The target was a DUF3006 domain-containing protein from Selenomonadaceae, possibly a single domain of it: MISAYIDRYEGNLAVLLLGEEMKKVNFPREFLPEDVDEGDYIKIDIALDKEANDAAEQEALELLRD

The starting antibody Fv had these heavy (HC) and light (LC) chains, each numbered sequentially: VH: EVQLVQSGAEVKKPGESLRISCKGSGYTFTDYSITWVRQMPGKGLEWMGRINPDKSRTNYSPSFQGHVTISADKSISTAYLQWSSLKASDTAMYYCARRGPMASGGGSYWGQGTLVTVSS VL: DIQMTQSPSSLSASVGDRVTITCRASQSNKLHFNWYQQKPGKAPKLLIYAASKLQSGVPSRFSGSGSGTDFTLTISSLQPEDFATYYCQQRDSSRYYTFGQGTKVEIK

This is the structural model for those sequences.
């Protein structure tokens, strides 16, 4: 769980400040929740996508069988 | 350079309607909210409300909810403050303002003010 | 909404004095806490943003600090041009802004 601050928008990008160290990142504005504004805090959850990794491995195995 | 330019002074009578404007330039208008601030003669600053012009999302101070309307026309980079029925107690200086980003050295941008006088 | 209690409401001081203005808030958010200076007939001017960061072009004699719900503006050595009214201002989680009532600084 990363706490982030929406510092500003720059067109189609939002400038986020991540964590206590306020690390700056440009983030696509379209991926932000509909109900947030500049000056708000948001939460960012990052996790391993096991399903996507397993699906990609399965696809690779099928190509090798043919 | 970022600038907020407000419409000119107004002299009105109680019961009349009024809309004043705040035009932003030197930046992308939909990137920042616009805040309206009232200052009655000899008094302090009072926050009235704000608008996110990209989404037309407003937030009002409880003291002003139902008394004023905040709106924006993003096609001409302009925010508005509007009364449907002015009172003498609306006599004040009105400012629009925009924040600066914290990561880029802050800043605060204010219009020059619009003096509204409401008297019989 | 945030309750902001600014003190003192006015003060009188001499050039060279250290001046301290305090603002007590019912909630704390350093990133949205600002100090403004206003002179008669002029729009407010930002001095301090994010509780302690000095705005570009503002003299280094101005400083801000905050702990919990108490925030302080300090002028380390008052100058003749510092006669003004000072306001604290904060934004809460509901996007409501609140100004303190102001502190008028006058020279003796």
């Amino acid at each position: 769980m990363i706490s982030a601050y929406i510092d500003r928008y720059e067109g189609n990008l939002a400038v986020l400040l991540l964590g206590e160290e306020m690390k700056k990142v440009n983030f696509p504005r379209e991926f932000l929740p509909e109900d947030v504004d500049e000056g708000d805090y948001i939460k960012i959850d990052i996790a391993l996508d096991k399903e996507a990794n397993d699906a990609a491995e399965q696809e690779a195995l099928e190509l090798l069988r043919d | 350079e970022v600038q907020l330019v407000q419409s000119g002074a107004e002299v009105k009578k109680p019961g009349e309607s009024l809309r004043i404007s705040c035009k932003g330039s030197g930046y992308t208008f939909t990137d920042y909210s616009i805040t309206w601030v009232r200052q009655m003669p000899g008094k302090g600053l009072e926050w009235m409300g704000r608008i996110n012009p990209d989404k037309s999302r407003t937030n009002y101070s409880p003291s002003f909810q139902g008394h004023v309307t905040i709106s924006a026309d993003k096609s001409i980079s302009t925010a508005y403050l509007q009364w449907s029925s002015l009172k003498a107690s609306d006599t004040a200086m009105y400012y629009c303002a925009r924040r600066g980003p914290m990561a880029s050295g802050g800043g605060s941008y204010w219009g020059q003010g619009t003096l509204v006088t409401v008297s019989s | 909404d945030i309750q902001m209690t600014q003190s003192p409401s006015s003060l009188s001081a001499s050039v060279g004095d250290r001046v301290t203005i305090t603002c007590r808030a019912s909630q704390s958010n350093k990133l949205h806490f600002n100090w403004y200076q206003q002179k008669p007939g002029k729009a407010p001017k930002l001095l301090i943003y994010a509780a302690s960061k000095l705005q570009s072009g503002v003299p280094s004699r101005f400083s801000g600090s905050g702990s919990g719900t108490d925030f302080t503006l300090t002028i380390s050595s008052l100058q003749p041009e510092d006669f003004a009214t000072y306001y604290c201002q904060q934004r809460d989680s509901s996007r409501y802004y609140t100004f303190g009532q102001g502190t008028k600084v006058e020279i003796k």

All structures, and every judgment of whether a change strengthened, weakened or preserved binding, were computed rather than measured.

The first mutant, HC D54L, was predicted to reduce binding relative to the starting design. In CDR-H2, the aspartate had formed a salt bridge with R29, on a helix of the target, whereas the leucine only grazed that arginine. The loss of a charge pair, with little packing in return, probably accounted for the result. The starting design remained the baseline.

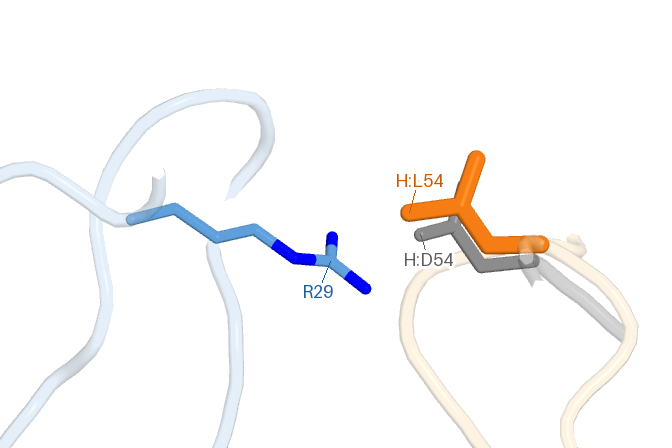
HC D54L beside target R29, with the old side chain in gray, the new one in orange and target residues in blue. Only one of the repeated predictions is pictured each time, with dashes for its possible hydrogen bonds; the text follows the consensus of the predictions, so the two can differ.

The predicted effect of HC R57L was weaker binding, and the change was not kept. This CDR-H2 arginine had lain along an acidic target loop, where it hydrogen-bonded to the E34 backbone, packed against D35 and D37, and formed a salt bridge with D37. The mutant could not be placed on the target with confidence. Leucine can supply neither the charge nor the hydrogen bond, which suggested that this loop needed more than a hydrophobic partner.

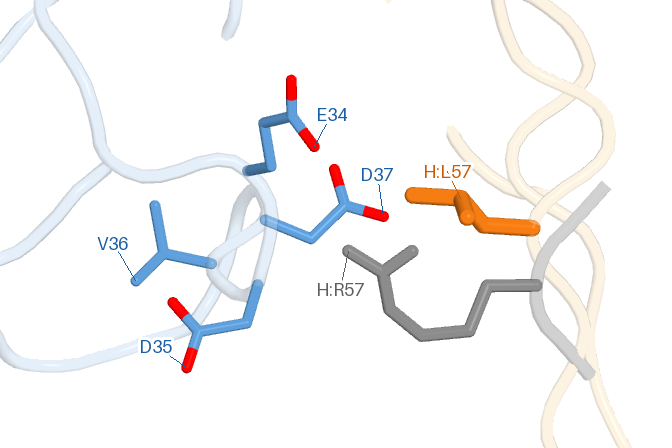
HC R57L with target E34, D35, V36 and D37.

The HC D31Y mutant was predicted to engage the target more strongly than the baseline did. The CDR-H1 aspartate had packed against target Y9 and E10, hydrogen-bonded to the G11 backbone and paired with R29. The tyrosine gave up those polar contacts and rested against target R8 and E10. Its ring may have suited the aliphatic stems of these side chains, while also removing a negative charge from beside E10. Other contacts shifted too: HC R57 gained a hydrogen bond to the target V36 backbone and HC R99 packed on target Y5, while HC T30 and HC K55 lost hydrogen bonds, the lysine ending up near target R29. This mutant became the baseline.

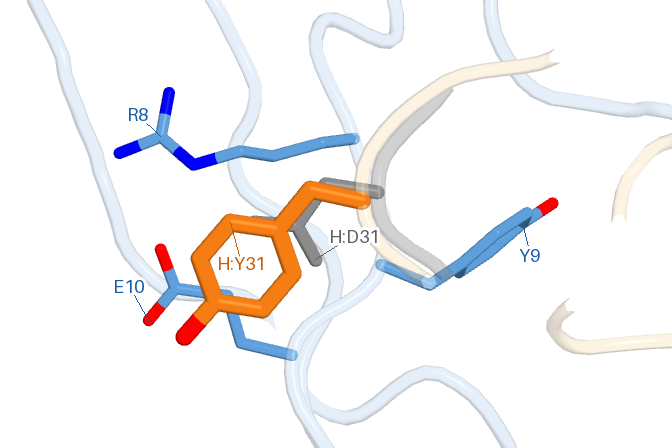
HC D31Y with target R8, Y9 and E10, the previous binder superimposed on the new pose.

HC Y31G + HC Y32N + LC R95S was predicted to reduce binding sharply and was discarded. In the baseline, HC Y31 packed on target R8 and E10, and HC Y32 made only glancing contact with D7, R8 and E38. LC R95, in CDR-L3, hydrogen-bonded to the target D35 backbone, packed on D37 and formed a salt bridge with D40. No reliable pose emerged for the mutant. Two aromatic rings and a positive charge had been removed together, so the loss could not be assigned to any one change.

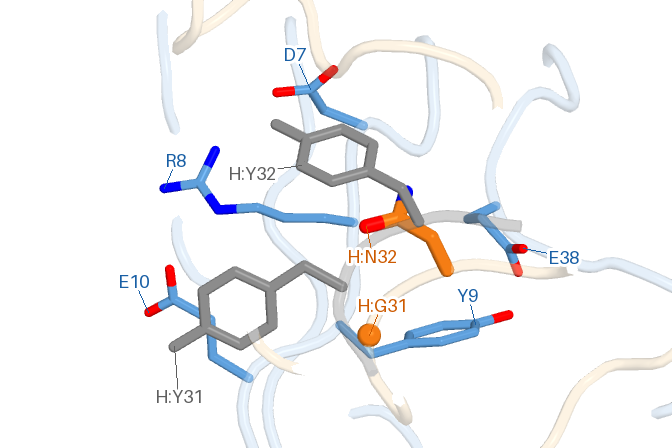
The HC Y31G + HC Y32N changes with target D7, R8, Y9, E10 and E38.

With HC Y32R, the expected effect was much weaker binding, and the baseline stood. The tyrosine had lain at the margin of target D7, R8 and E38, where an arginine could meet either opposite or like charges. The mutant yielded no dependable pose to show which it met, and the sparse original contacts did not explain so large a loss in this background.

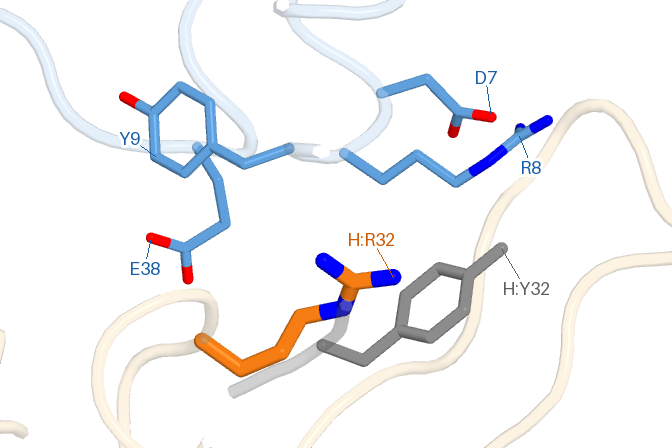
HC Y32R with target D7, R8, Y9 and E38.

The HC K55N mutant bound less strongly than the baseline in the prediction and was set aside. The CDR-H2 lysine had been close to the like charge of target R29, whereas the asparagine hydrogen-bonded to target D37. That exchange looked favorable locally, although LC R95 lost its packing on D37. The contacts gave no clear reason for the decline.

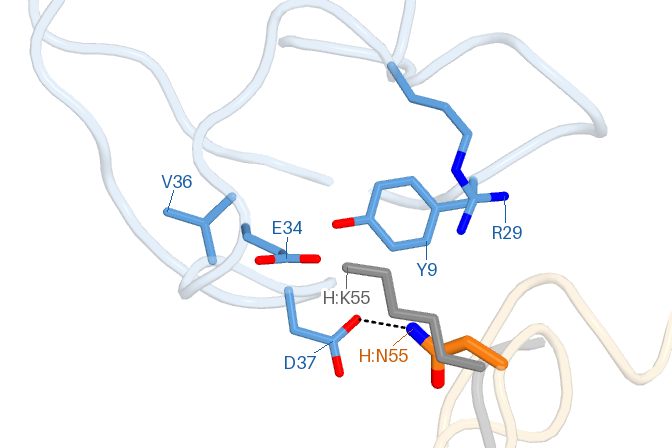
HC K55N with target Y9, R29, E34, V36 and D37.

HC Y31N was predicted to reduce binding, so the tyrosine was retained. The asparagine packed on target Y9 and hydrogen-bonded to R29, much as the original aspartate had engaged those residues, but the packing on R8 and E10 was lost. Several neighboring contacts returned to their starting arrangement, and HC R99 lost a salt bridge with target E38. Because neutral asparagine also fell short of tyrosine, the earlier gain probably owed something to the ring and not only to removal of the charge.

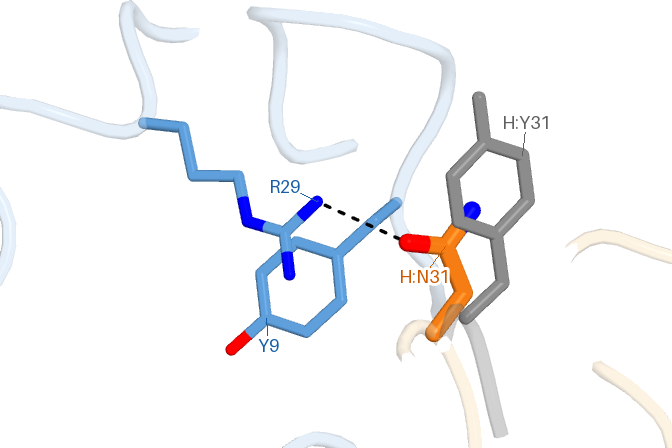
HC Y31N with target Y9 and R29, the previous binder superimposed on the new pose.

The computed effect of HC Y31F + HC D54E + LC R95F was far weaker binding, and none of these changes was carried forward. The mutant had no trustworthy pose. The two HC changes were conservative, keeping a ring at the position facing target R8 and E10 and an acid at the position facing R29. Phenylalanine at LC 95, however, could form neither the salt bridge with target D40 nor the hydrogen bond to the D35 backbone. That was a plausible cause, though the combination did not isolate it.

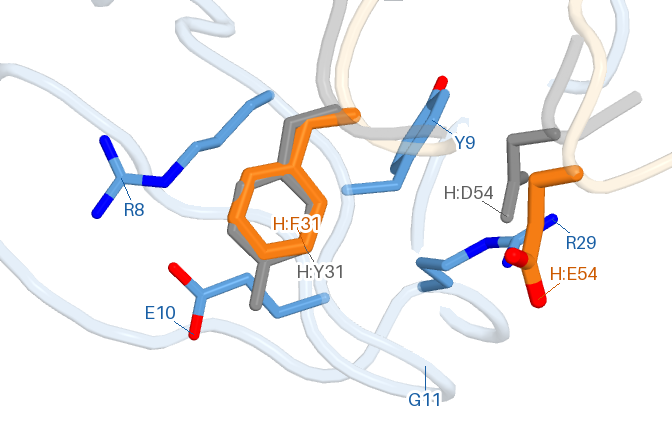
The HC Y31F + HC D54E changes with target R8, Y9, E10, G11 and R29.

The HC R99V mutant was computed to engage the target far less strongly than the baseline and was rejected. This CDR-H3 arginine had packed against and hydrogen-bonded to target Y5, bonded to the D7 backbone, and formed salt bridges with D7 and E38. It thus linked a target strand to the acidic loop. The valine mutant could not be confidently positioned, presumably because a short, nonpolar side chain could neither span this site nor balance its charge.

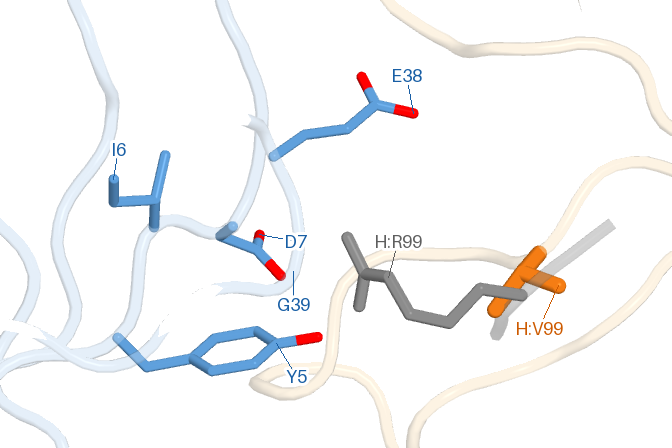
HC R99V with target Y5, I6, D7, E38 and G39.

HC Y32N on its own was predicted to reduce binding and was not adopted. The tyrosine had brushed target D7, R8 and E38, and the asparagine brushed only E38. The larger differences lay nearby: HC Y31 shifted from target R8 toward Y9 and the G11 backbone, and HC R50 lost its salt bridge with E38. The bulk of the tyrosine may therefore have helped position its neighbors, despite its own weak contacts.

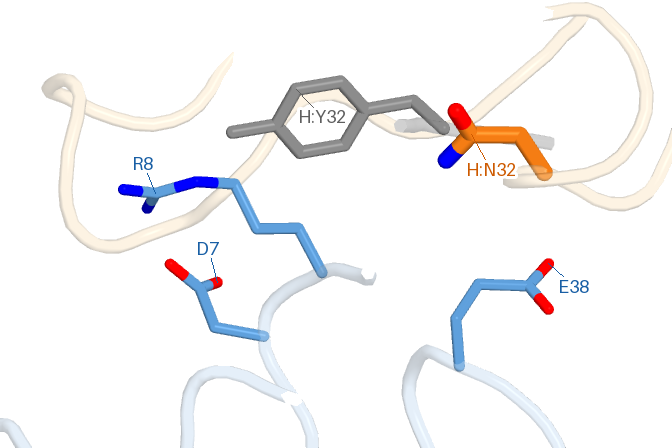
HC Y32N with target D7, R8 and E38.

For HC M102G, the expected effect was stronger binding. The CDR-H3 methionine had packed against target L17, whereas the glycine made a backbone hydrogen bond to target D7. Removing the side chain may have relieved crowding or let the loop adopt a better conformation against the strand, evidently outweighing the lost hydrophobic contact. This mutant, which also carried HC D31Y, became the baseline.

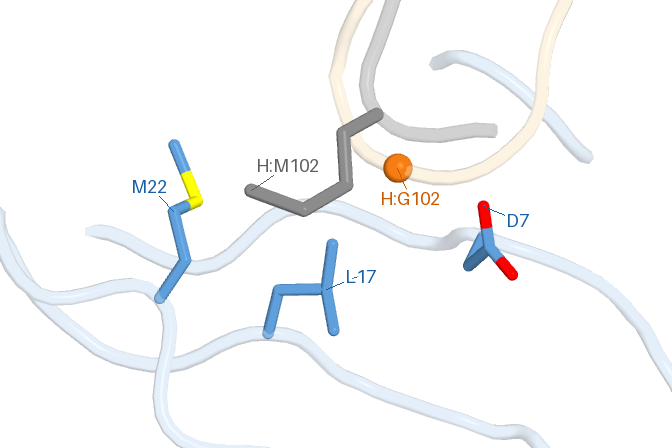
HC M102G with target D7, L17 and M22.

The HC K55Y mutant engaged the target much less strongly than the baseline in the model and was dropped. In this baseline, the lysine was still near target R29, but it also packed against Y9 and hydrogen-bonded to both Y9 and the V36 backbone. The tyrosine packed on Y9 and R29 and hydrogen-bonded to D37. A rigid ring may have fitted this polar site poorly, but the exchange of contacts did not account for the size of the loss.

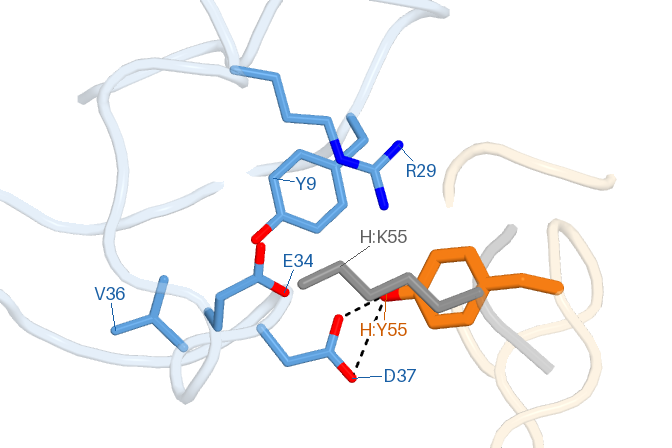
HC K55Y with target Y9, R29, E34, V36 and D37.

LC R95K was predicted to reduce binding, and the arginine was kept. The lysine preserved the hydrogen bond to the target D35 backbone and the salt bridge with D40, but not the packing on D37. HC N52 also lost its packing on D37, while HC K55 exchanged its hydrogen bond to target Y9 for a salt bridge with D37. Positive charge alone appeared insufficient at LC 95, where the flat guanidinium group of arginine may have fitted the loop better.

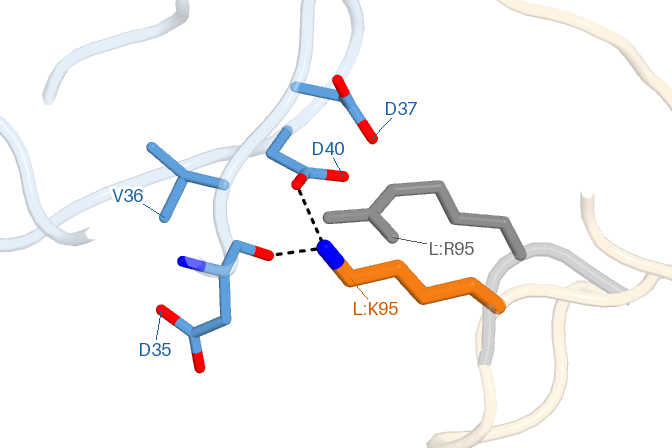
LC R95K with target D35, V36, D37 and D40.

For HC Y32R + HC K55N + LC H32Y, the predicted effect was stronger binding, and all three changes entered the baseline. Where the tyrosine had made little contact, HC R32 formed a salt bridge and a backbone hydrogen bond with target D7, despite the nearby like charge of R8. HC N55 hydrogen-bonded to target D37, giving up the lysine's contacts with Y9 and V36 along with its proximity to R29. In CDR-L1, LC Y32 kept the histidine's packing on target Y41 and added hydrogen bonds to the G39 and Y41 backbones. Elsewhere, HC D54 gained packing on target Y9, and HC G102 lost its bond to D7.

Both HC changes had been unfavorable singly, in a baseline that still contained HC M102. The glycine, the new LC tyrosine or their pairing with each other may have altered their effect, and no single change could be credited with the gain.

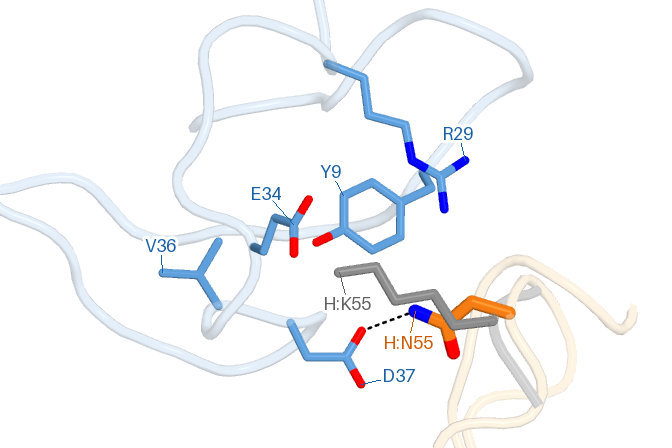
The HC K55N change with target Y9, R29, E34, V36 and D37.

The LC R95H mutant was predicted to bind less strongly than the baseline and was not retained. The histidine packed against and hydrogen-bonded to target D40, but lacked the arginine's salt bridge and its contacts with D35 and D37. HC R57 also lost its salt bridge with D37, and the hydrogen bond to the target G39 backbone passed from LC Y32 to LC R91. A shorter, largely uncharged side chain probably covered too little of this acidic surface.

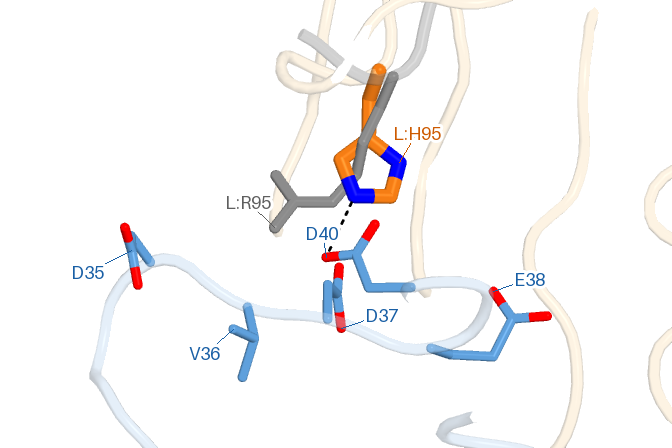
LC R95H with target D35, V36, D37, E38 and D40.

LC Y32I was predicted to reduce binding, leaving the baseline unchanged. The isoleucine only skimmed target G39, losing the tyrosine's packing on Y41 and its hydrogen bonds to the G39 and Y41 backbones. LC R91 picked up a bond to G39, but HC R57 again lost its salt bridge with target D37. The site seemed to reward the reach, ring and hydroxyl of tyrosine more than hydrophobicity alone.

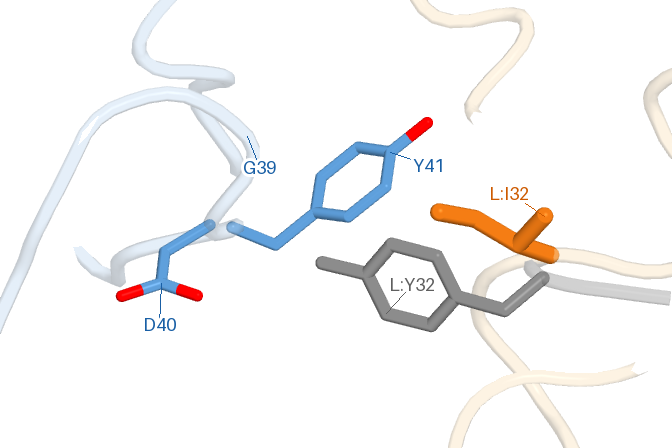
LC Y32I with target G39, D40 and Y41.

The best design overall carried HC D31Y + HC Y32R + HC K55N + HC M102G + LC H32Y. It was predicted to bind far more strongly than the starting design, with moderate confidence in the modelled interface.

Its sequences were: VH: EVQLVQSGAEVKKPGESLRISCKGSGYTFTYRSITWVRQMPGKGLEWMGRINPDNSRTNYSPSFQGHVTISADKSISTAYLQWSSLKASDTAMYYCARRGPGASGGGSYWGQGTLVTVSS VL: DIQMTQSPSSLSASVGDRVTITCRASQSNKLYFNWYQQKPGKAPKLLIYAASKLQSGVPSRFSGSGSGTDFTLTISSLQPEDFATYYCQQRDSSRYYTFGQGTKVEIK

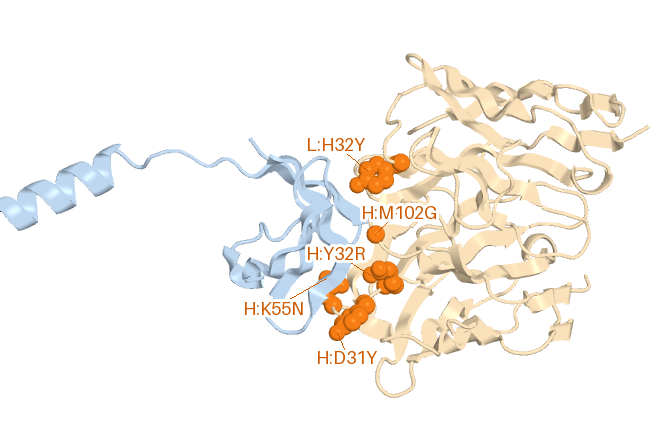
The final complex, with the target in pale blue, the binder in pale orange and the side chains that differ from the start as orange spheres.

Taken together, the predictions favored a binder that met the target's acidic surface with arginines: HC R99 at D7 and E38, HC R57 at D37, and LC R95 at D40 and the preceding loop. Every replacement tried at these positions was unfavorable, including lysine at LC 95. HC R50 and LC R91 added salt bridges, and HC S33 and HC N52 added hydrogen bonds, although none of these was varied. Target R29 was better served by aspartate than by leucine at HC 54.

Around this charged core, the predictions favored tyrosine at HC 31 against target R8 and E10, tyrosine over isoleucine at LC 32 against G39 and Y41, and glycine over methionine at HC 102. Arginine at HC 32 and asparagine at HC 55 were favored only together, in a design that also had LC Y32 and HC G102. The changes to avoid were nonpolar replacements of the residues in the charged core, asparagine in place of either CDR-H1 tyrosine, and tyrosine at HC 55.